# Side-chain swaps in a minibinder against a Rickettsiales VapC toxin

The target was a VapC family toxin from a type II toxin-antitoxin system of Rickettsiales, or possibly one domain of it: MNKVILDASAFLALVNNEAGKDVVEPLLPYSIMSSVNISEVVSELNSKLSLPIEHIQKILCLIPEVYQFDKNLAIQAGLLKKSVTHLGLSLGDRACLALADHLTLPVYTADKAWSKLHTDIIITQIR

The starting design was a minibinder of 69 residues: QKEAKYLAARGFLAFIRAREQGKIDPESEPGKEFLKDFDDFIKAFEDGDDELPEIESFKQAAEDFLDAQ

The two are predicted to dock like this:
């Protein structure tokens, strides 16, 4: 199995037992996530599930690779804003897409707005 | 070894789901024991130890927590 990229919504669907979790679960050992998306996951788990940091850290151990959001990726994510602002994509979404482009890897997402992107990136909806 | 970590991950997710459903208190003795076993497994796995905890026990324990409702 080749590596895949998960955005925050795809990972959270697994953790929160939401629709699409059965698509994400077998992908988890092959997954890469942007460090920006990790921040979104932590925020969601801390605020909505009131999980202590110790439990959040155990959840993050499930992700085999967290890819650092460096200056080059930040530039790429910034350049994407003009082309995707009409879809309401966040910085985290653009960081995920920039990473997918940088690594030439497919992305899994629960955000249906991504189906409207005009891109060479292979994007799969988990639900 | 990747399969073993994946199975432990499923066990931990079942534990989190049980906590969110009010079926397990993480501060109870069963809850504390599960969390310690998970930490011991992850540490042994990351350290490359030959003696990893049995993964099926994590899965069974998590499922028991969910069914104990």
């Amino acid at each position: 199995m080749n590596k895949v990229i998960l955005d925050a919504s795809a990972f959270l669907a697994l953790v929160n037992n939401e629709a699409g979790k059965d698509v994400v679960e077998p992908l988890l050992p092959y997954s890469i996530m942007s460090s920006v998306n990790i921040s979104e996951v932590v925020s969601e788990l801390n605020s909505k599930l009131s999980l202590p940091i110790e439990h959040i850290q155990k959840i993050l151990c499930l992700i085999p690779e967290v890819y650092q959001f460096d200056k080059n990726l930040a530039i790429q994510a910034g350049l994407l804003k003009k082309s995707v602002t009409h879809l309401g994509l966040s910085l985290g979404d653009r960081a995920c897409l920039a990473l997918a482009d940088h690594l030439t890897l497919p992305v899994y997402t629960a955000d249906k707005a991504w189906s409207k992107l005009h891109t060479d990136i292979i994007i799969t909806q988990i639900r | 070894q990747k399969e073993a970590k994946y199975l432990a991950a499923r066990g931990f997710l079942a534990f989190i789901r049980a906590r969110e459903q009010g079926k397990i208190d993480p501060e109870s003795e069963p809850g504390k024991e599960f969390l310690k076993d998970f930490d011991d497994f992850i540490k042994a796995f990351e350290d490359g130890d030959d003696e990893l905890p049995e993964i099926e026990s994590f899965k069974q324990a998590a499922e028991d927590f969910l069914d104990a409702q």

The site on the target was largely helical. Its nonpolar residues included Leu14, Val15, Leu28, Pro29, Leu49, Leu51, Ile59, Cys61 and Leu62, and its polar ones Asn17, Glu25, His55 and Lys58. All structures and effects on binding described here were computed, and none was measured. Each candidate was built on the best design so far, the current lead, and compared with it.

## The binder's first helix

The starting design had no reliably modelled position on the target, so its residues could not be assigned contacts. The first candidate changed binder phenylalanine 15 to tyrosine. Predicted binding was essentially unchanged, and the added hydroxyl left the placement just as uncertain.

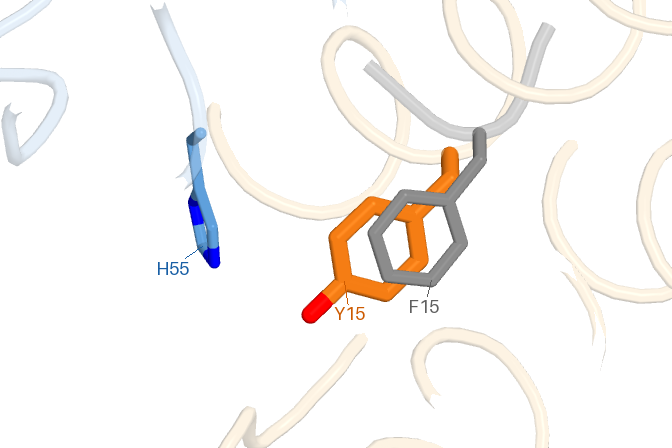
Phenylalanine 15 to tyrosine is shown near target His55, with the old side chain gray, the new one orange and target residues blue. In every panel, a dashed line is a polar contact in that particular model; only those that persist from model to model count as bonds in the text.

The second candidate combined arginine 19 to tyrosine, in the first helix, with leucine 35 to lysine, in the second. This pair was predicted to weaken binding. With no dependable pose, there were no contacts to explain why.

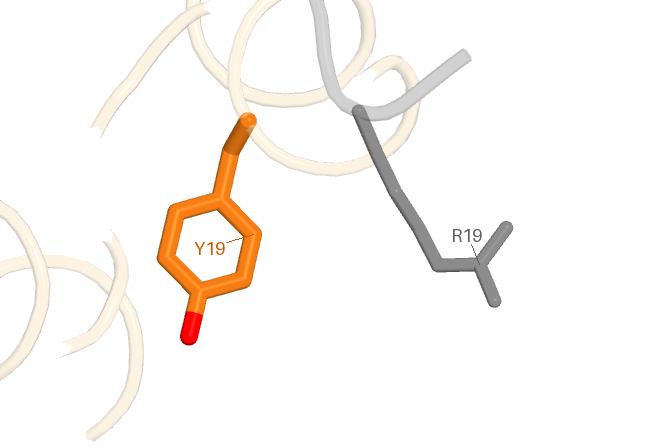
Arginine 19 to tyrosine is shown with the old binder laid onto the new pose, and no target residue lies close enough to be drawn.

Next, phenylalanine 12 to glutamate was paired with glutamate 20 to aspartate, both in the first helix. Weaker binding was predicted, and the pose remained unresolved. Replacing an aromatic ring with a charge may have removed useful nonpolar surface, although that swap was not tested alone.

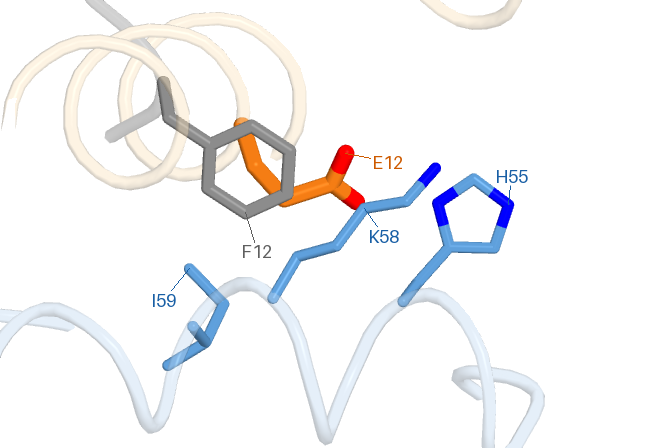
Phenylalanine 12 to glutamate is shown with target His55, Lys58 and Ile59.

Lysine 5 to phenylalanine and arginine 19 to valine then replaced two positive charges on the same helix with nonpolar groups. They made no appreciable difference to predicted binding, and the binder still lacked a settled position.

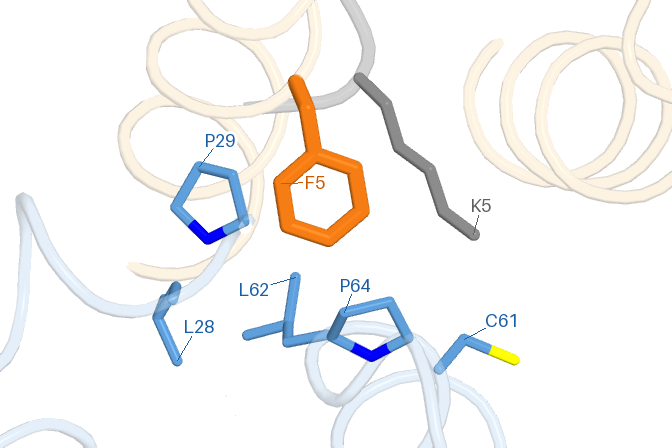
Lysine 5 to phenylalanine is shown with target Leu28, Pro29, Cys61, Leu62 and Pro64.

The fifth candidate carried tyrosine 6 to asparagine, phenylalanine 12 to methionine, isoleucine 16 to valine and arginine 17 to aspartate. Together they were predicted to weaken binding. No trustworthy pose emerged and no single swap could be blamed, so the starting design remained the lead.

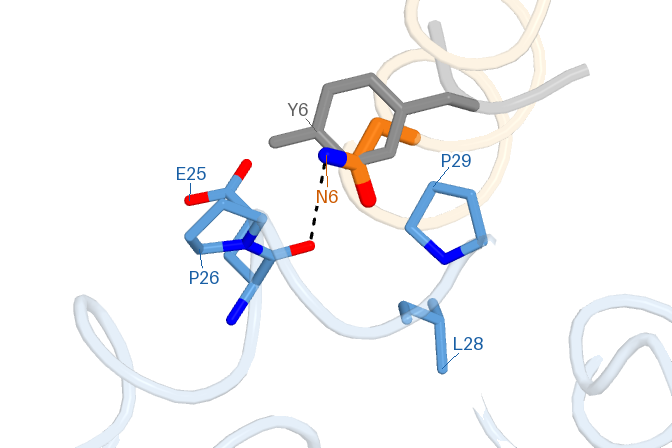
Tyrosine 6 to asparagine is shown with target Glu25, Pro26, Leu28 and Pro29.

Tyrosine 6 to serine was then tried alone, again with no established contacts for the old residue. The swap was predicted to strengthen binding, and this candidate became the current lead. The binder now had a defined pose, in which its Ser6 formed a hydrogen bond to the backbone of target Glu25. A short side chain with a hydroxyl probably let the helix approach closely where the tyrosine ring had not fitted.

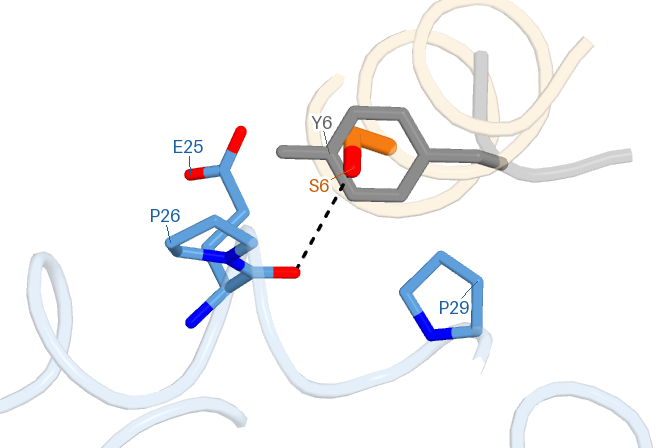
Tyrosine 6 to serine is shown with target Glu25, Pro26 and Pro29.

## Contacts around target His55 and Pro29

The seventh candidate changed arginine 19 to asparagine and phenylalanine 38 to aspartate. Binder Arg19 had rested against target His55, while Phe38, in the second helix, had covered target Lys58 and Leu62. The pair was predicted to weaken binding greatly, and the defined pose was lost. Both replacements were short and polar, and probably could not supply the packing surface of the originals.

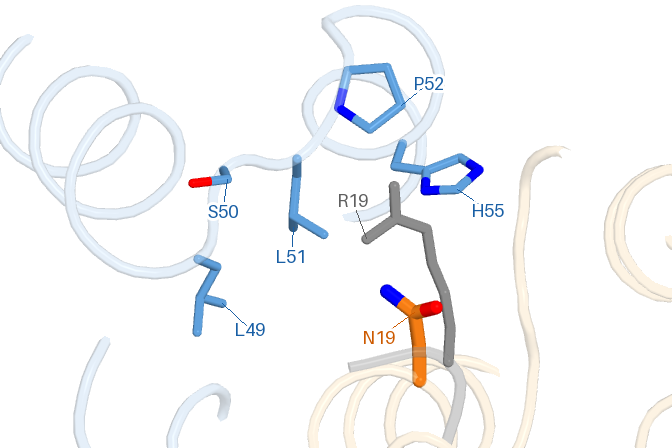
Arginine 19 to asparagine is shown with target Leu49, Ser50, Leu51, Pro52 and His55.

Lysine 2 to glycine was next combined with proline 26 to serine. Binder Lys2 had lain against target Pro29 and Tyr30, and binder Pro26, in a loop, against target His55. Binding was predicted to strengthen, and both swaps were carried forward. The smaller residues only grazed the same partners, so the contacts did not explain the gain.

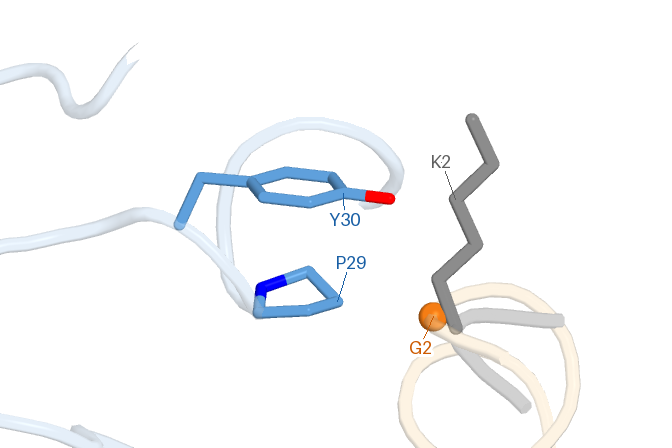
Lysine 2 to glycine is shown with target Pro29 and Tyr30.

The ninth candidate joined lysine 5 to phenylalanine with arginine 19 to tyrosine. The old residues had touched target Pro29 and His55, respectively. These swaps were predicted to strengthen binding markedly, giving a new lead. Binder Phe5 reached target Leu28, Pro29 and Leu62, while Tyr19 lay against target Leu51, Pro52 and His55. Binder Ser6 also gained packing against target Glu25.

The rings probably covered these largely nonpolar patches better than flexible, charged chains had, although their separate contributions were unknown. Each had appeared earlier, with a different partner swap, in a candidate that brought no gain. Their value may therefore have depended on each other or on the pose established with Ser6.

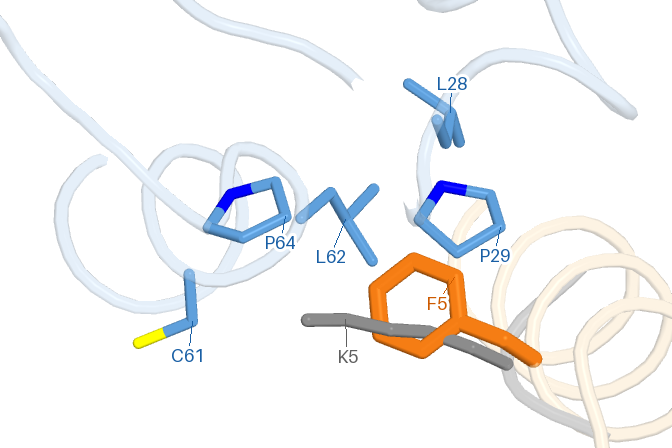
Lysine 5 to phenylalanine is shown with target Leu28, Pro29, Cys61, Leu62 and Pro64.

## The surface facing target Glu25, Leu62 and Val15

The tenth candidate carried arginine 10 to isoleucine and isoleucine 42 to valine. Binder Arg10 had packed against target Glu25 and formed a salt bridge with it, and Ile42 had touched target Cys61. A large weakening of binding was predicted. Both new residues still touched the same partners, but the salt bridge was gone. Its loss was the likelier cause, although the shorter side chain at position 42 may have contributed.

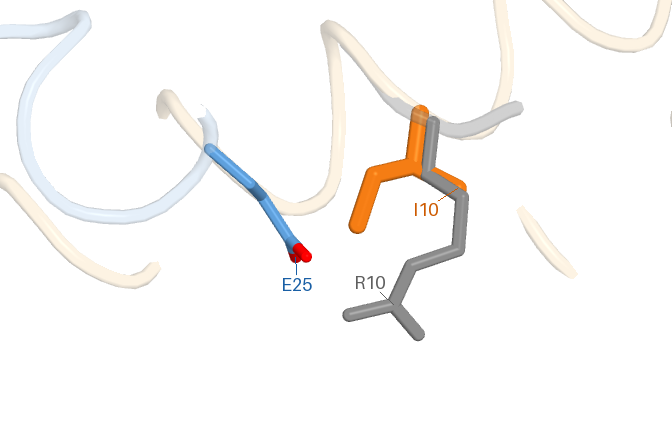
Arginine 10 to isoleucine is shown with target Glu25.

Four swaps followed: phenylalanine 5 to tryptophan, phenylalanine 12 to threonine, isoleucine 16 to lysine and leucine 35 to lysine. Binder Phe5 had occupied the target's Leu28, Pro29 and Leu62 patch, and Phe12 had covered target Lys58, Ile59 and Leu62. Binder Ile16 had met target Leu51 and His55, and Leu35 target Lys58. The combination was predicted to weaken binding severely, and no reliable pose remained. It probably disrupted the nonpolar core while bringing positive charge close to target Lys58, but the individual effects could not be separated.

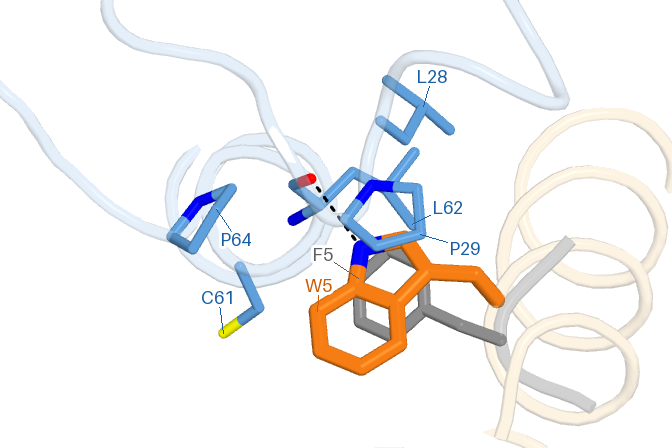
Phenylalanine 5 to tryptophan is shown with target Leu28, Pro29, Cys61, Leu62 and Pro64.

The twelfth candidate paired phenylalanine 5 to valine, at that same patch, with arginine 17 to tyrosine. Binder Arg17 had hydrogen-bonded to the backbone of target Leu14 and Val15 and packed against target Asn17. Binding was predicted to weaken sharply, and the placement became uncertain. Valine may have been too short to span the patch, and tyrosine may have been unable to reproduce arginine's hydrogen bonds.

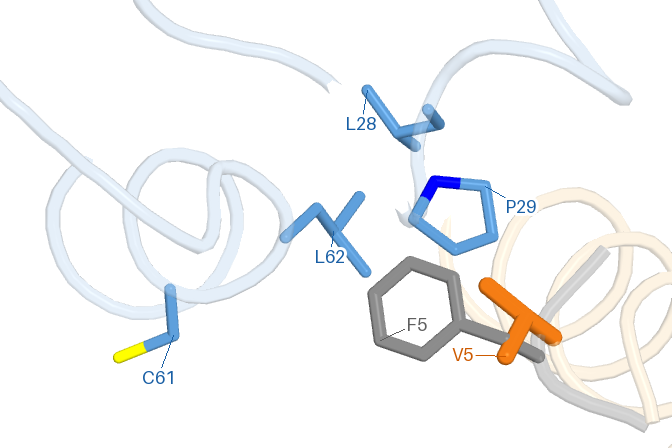
Phenylalanine 5 to valine is shown with target Leu28, Pro29, Cys61 and Leu62.

Arginine 17 to glutamine altered those backbone contacts in another way, alongside aspartate 39 to tryptophan. Binder Asp39, in the second helix, had formed a salt bridge with target Lys58. This candidate was predicted to bind far more weakly and had no dependable pose. Tryptophan could not pair with the lysine's charge, and glutamine had less reach than arginine, so either change might have been responsible.

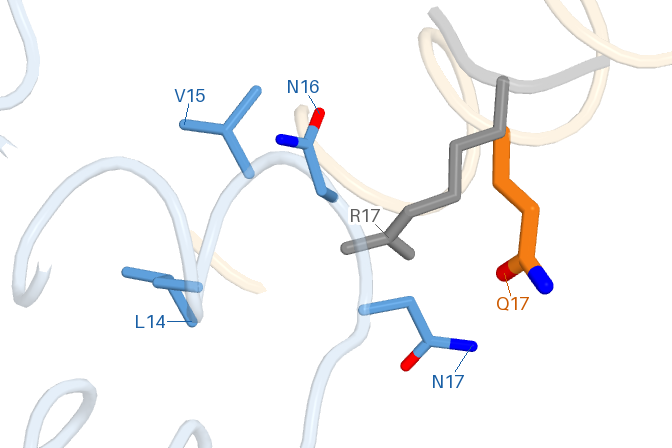
Arginine 17 to glutamine is shown with target Leu14, Val15, Asn16 and Asn17.

Glycine 2 to tyrosine put a ring where the binder had only brushed target Pro29 and Tyr30. Predicted binding stayed about level, and the lead kept its glycine. The tyrosine did pack against both residues, which suggested that extra contact at this edge was worth little.

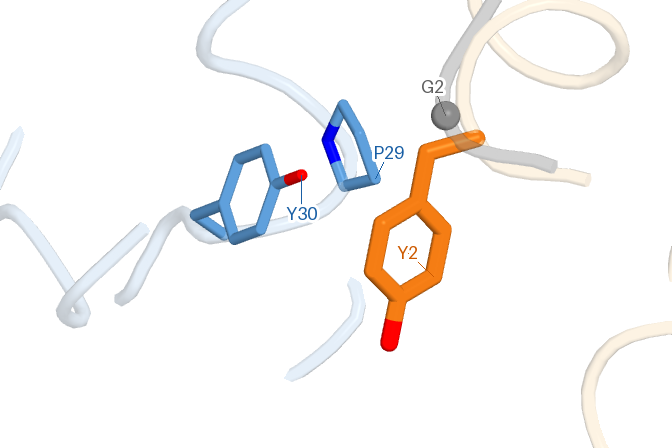
Glycine 2 to tyrosine is shown with target Pro29 and Tyr30.

The fifteenth candidate introduced serine 6 to tryptophan and arginine 17 to tryptophan. The serine had bonded to the backbone of target Glu25, and the arginine to that of Leu14 and Val15. The pair was predicted to weaken binding substantially. Binder Trp17 retained the arginine's contacts, but Trp6 lost the Glu25 bond and took over target Leu28, Pro29 and Leu62 from Phe5. New contacts of binder Ile16 with target Ile59, and of binder Leu35 with target His55, suggested a shifted pose. Bulk at position 6 was the more plausible cause, consistent with the earlier gain on replacing tyrosine with serine.

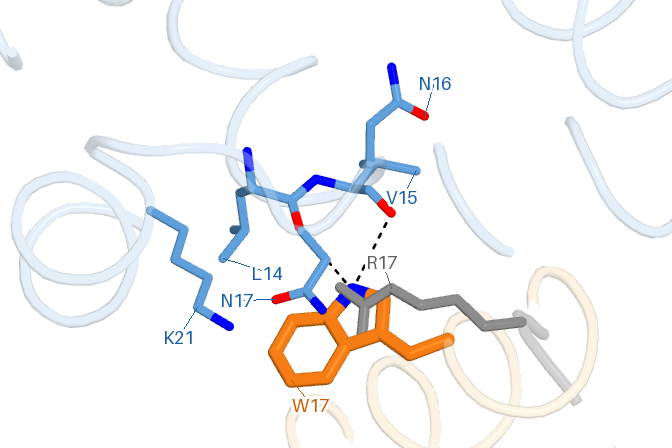
Arginine 17 to tryptophan is shown with target Leu14, Val15, Asn16, Asn17 and Lys21.

## The target backbone at Leu49 and Lys58

The sixteenth candidate combined glutamate 20 to arginine, phenylalanine 38 to tyrosine, aspartate 47 to asparagine and serine 57 to lysine. Binder Glu20 had only skimmed target Leu49 and Leu51, and Phe38 had packed against target Lys58 and Leu62. Binder Asp47 and Ser57 had made no persistent contact. The set was predicted to strengthen binding, and all four swaps were retained.

Binder Arg20 packed against both target leucines and hydrogen-bonded to the backbone of Leu49. Binder Tyr38 kept the ring's packing and added a hydrogen bond to the backbone of target Lys58. Positions 47 and 57 still had no steady partner, and binder Tyr19 lost touch with target Pro52. The new hydrogen bonds offered the likeliest explanation, although no swap was isolated.

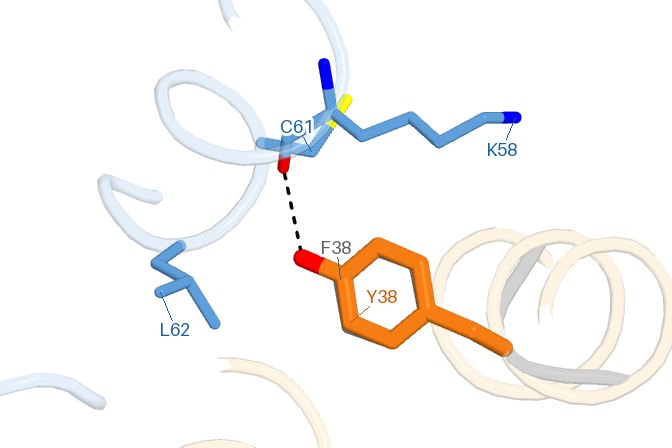
Phenylalanine 38 to tyrosine is shown with target Lys58, Cys61 and Leu62.

## The interface as a whole

The sixteenth candidate was the best overall, with a confidently modelled interface and far stronger predicted binding than the starting design. Its sequence was: QGEAFSLAARGFLAFIRAYRQGKIDSESEPGKEFLKDYDDFIKAFENGDDELPEIEKFKQAAEDFLDAQ

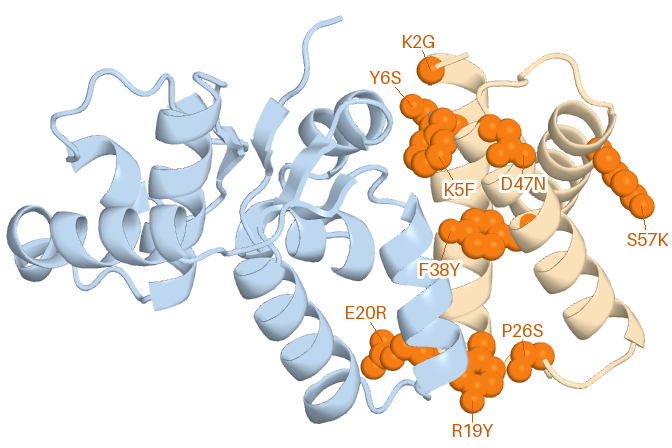
The final complex is shown with the target pale blue, the binder pale orange and the side chains that differ from the start as orange spheres.

The predictions favored a nonpolar face on the binder's first helix. Phe5, Ala9, Phe12 and Leu13 gathered around target Leu62, while Ile16 and Tyr19 covered target Leu51 and His55. From the second helix, binder Leu35 and Tyr38 packed against target Lys58, and Ile42 against target Cys61.

Around this core, they favored polar groups matched to specific partners. Binder Arg10 and Asp39 supplied opposite charges for target Glu25 and Lys58. A small serine at position 6, arginines at 17 and 20, and tyrosine at 38 reached the target backbone at Glu25, Val15, Leu49 and Lys58, respectively.

The predictions argued against bulk at position 6, short or charged replacements in the nonpolar core, and removal of either salt bridge, although most of this evidence came from combined swaps. Added packing at position 2 brought no predicted benefit.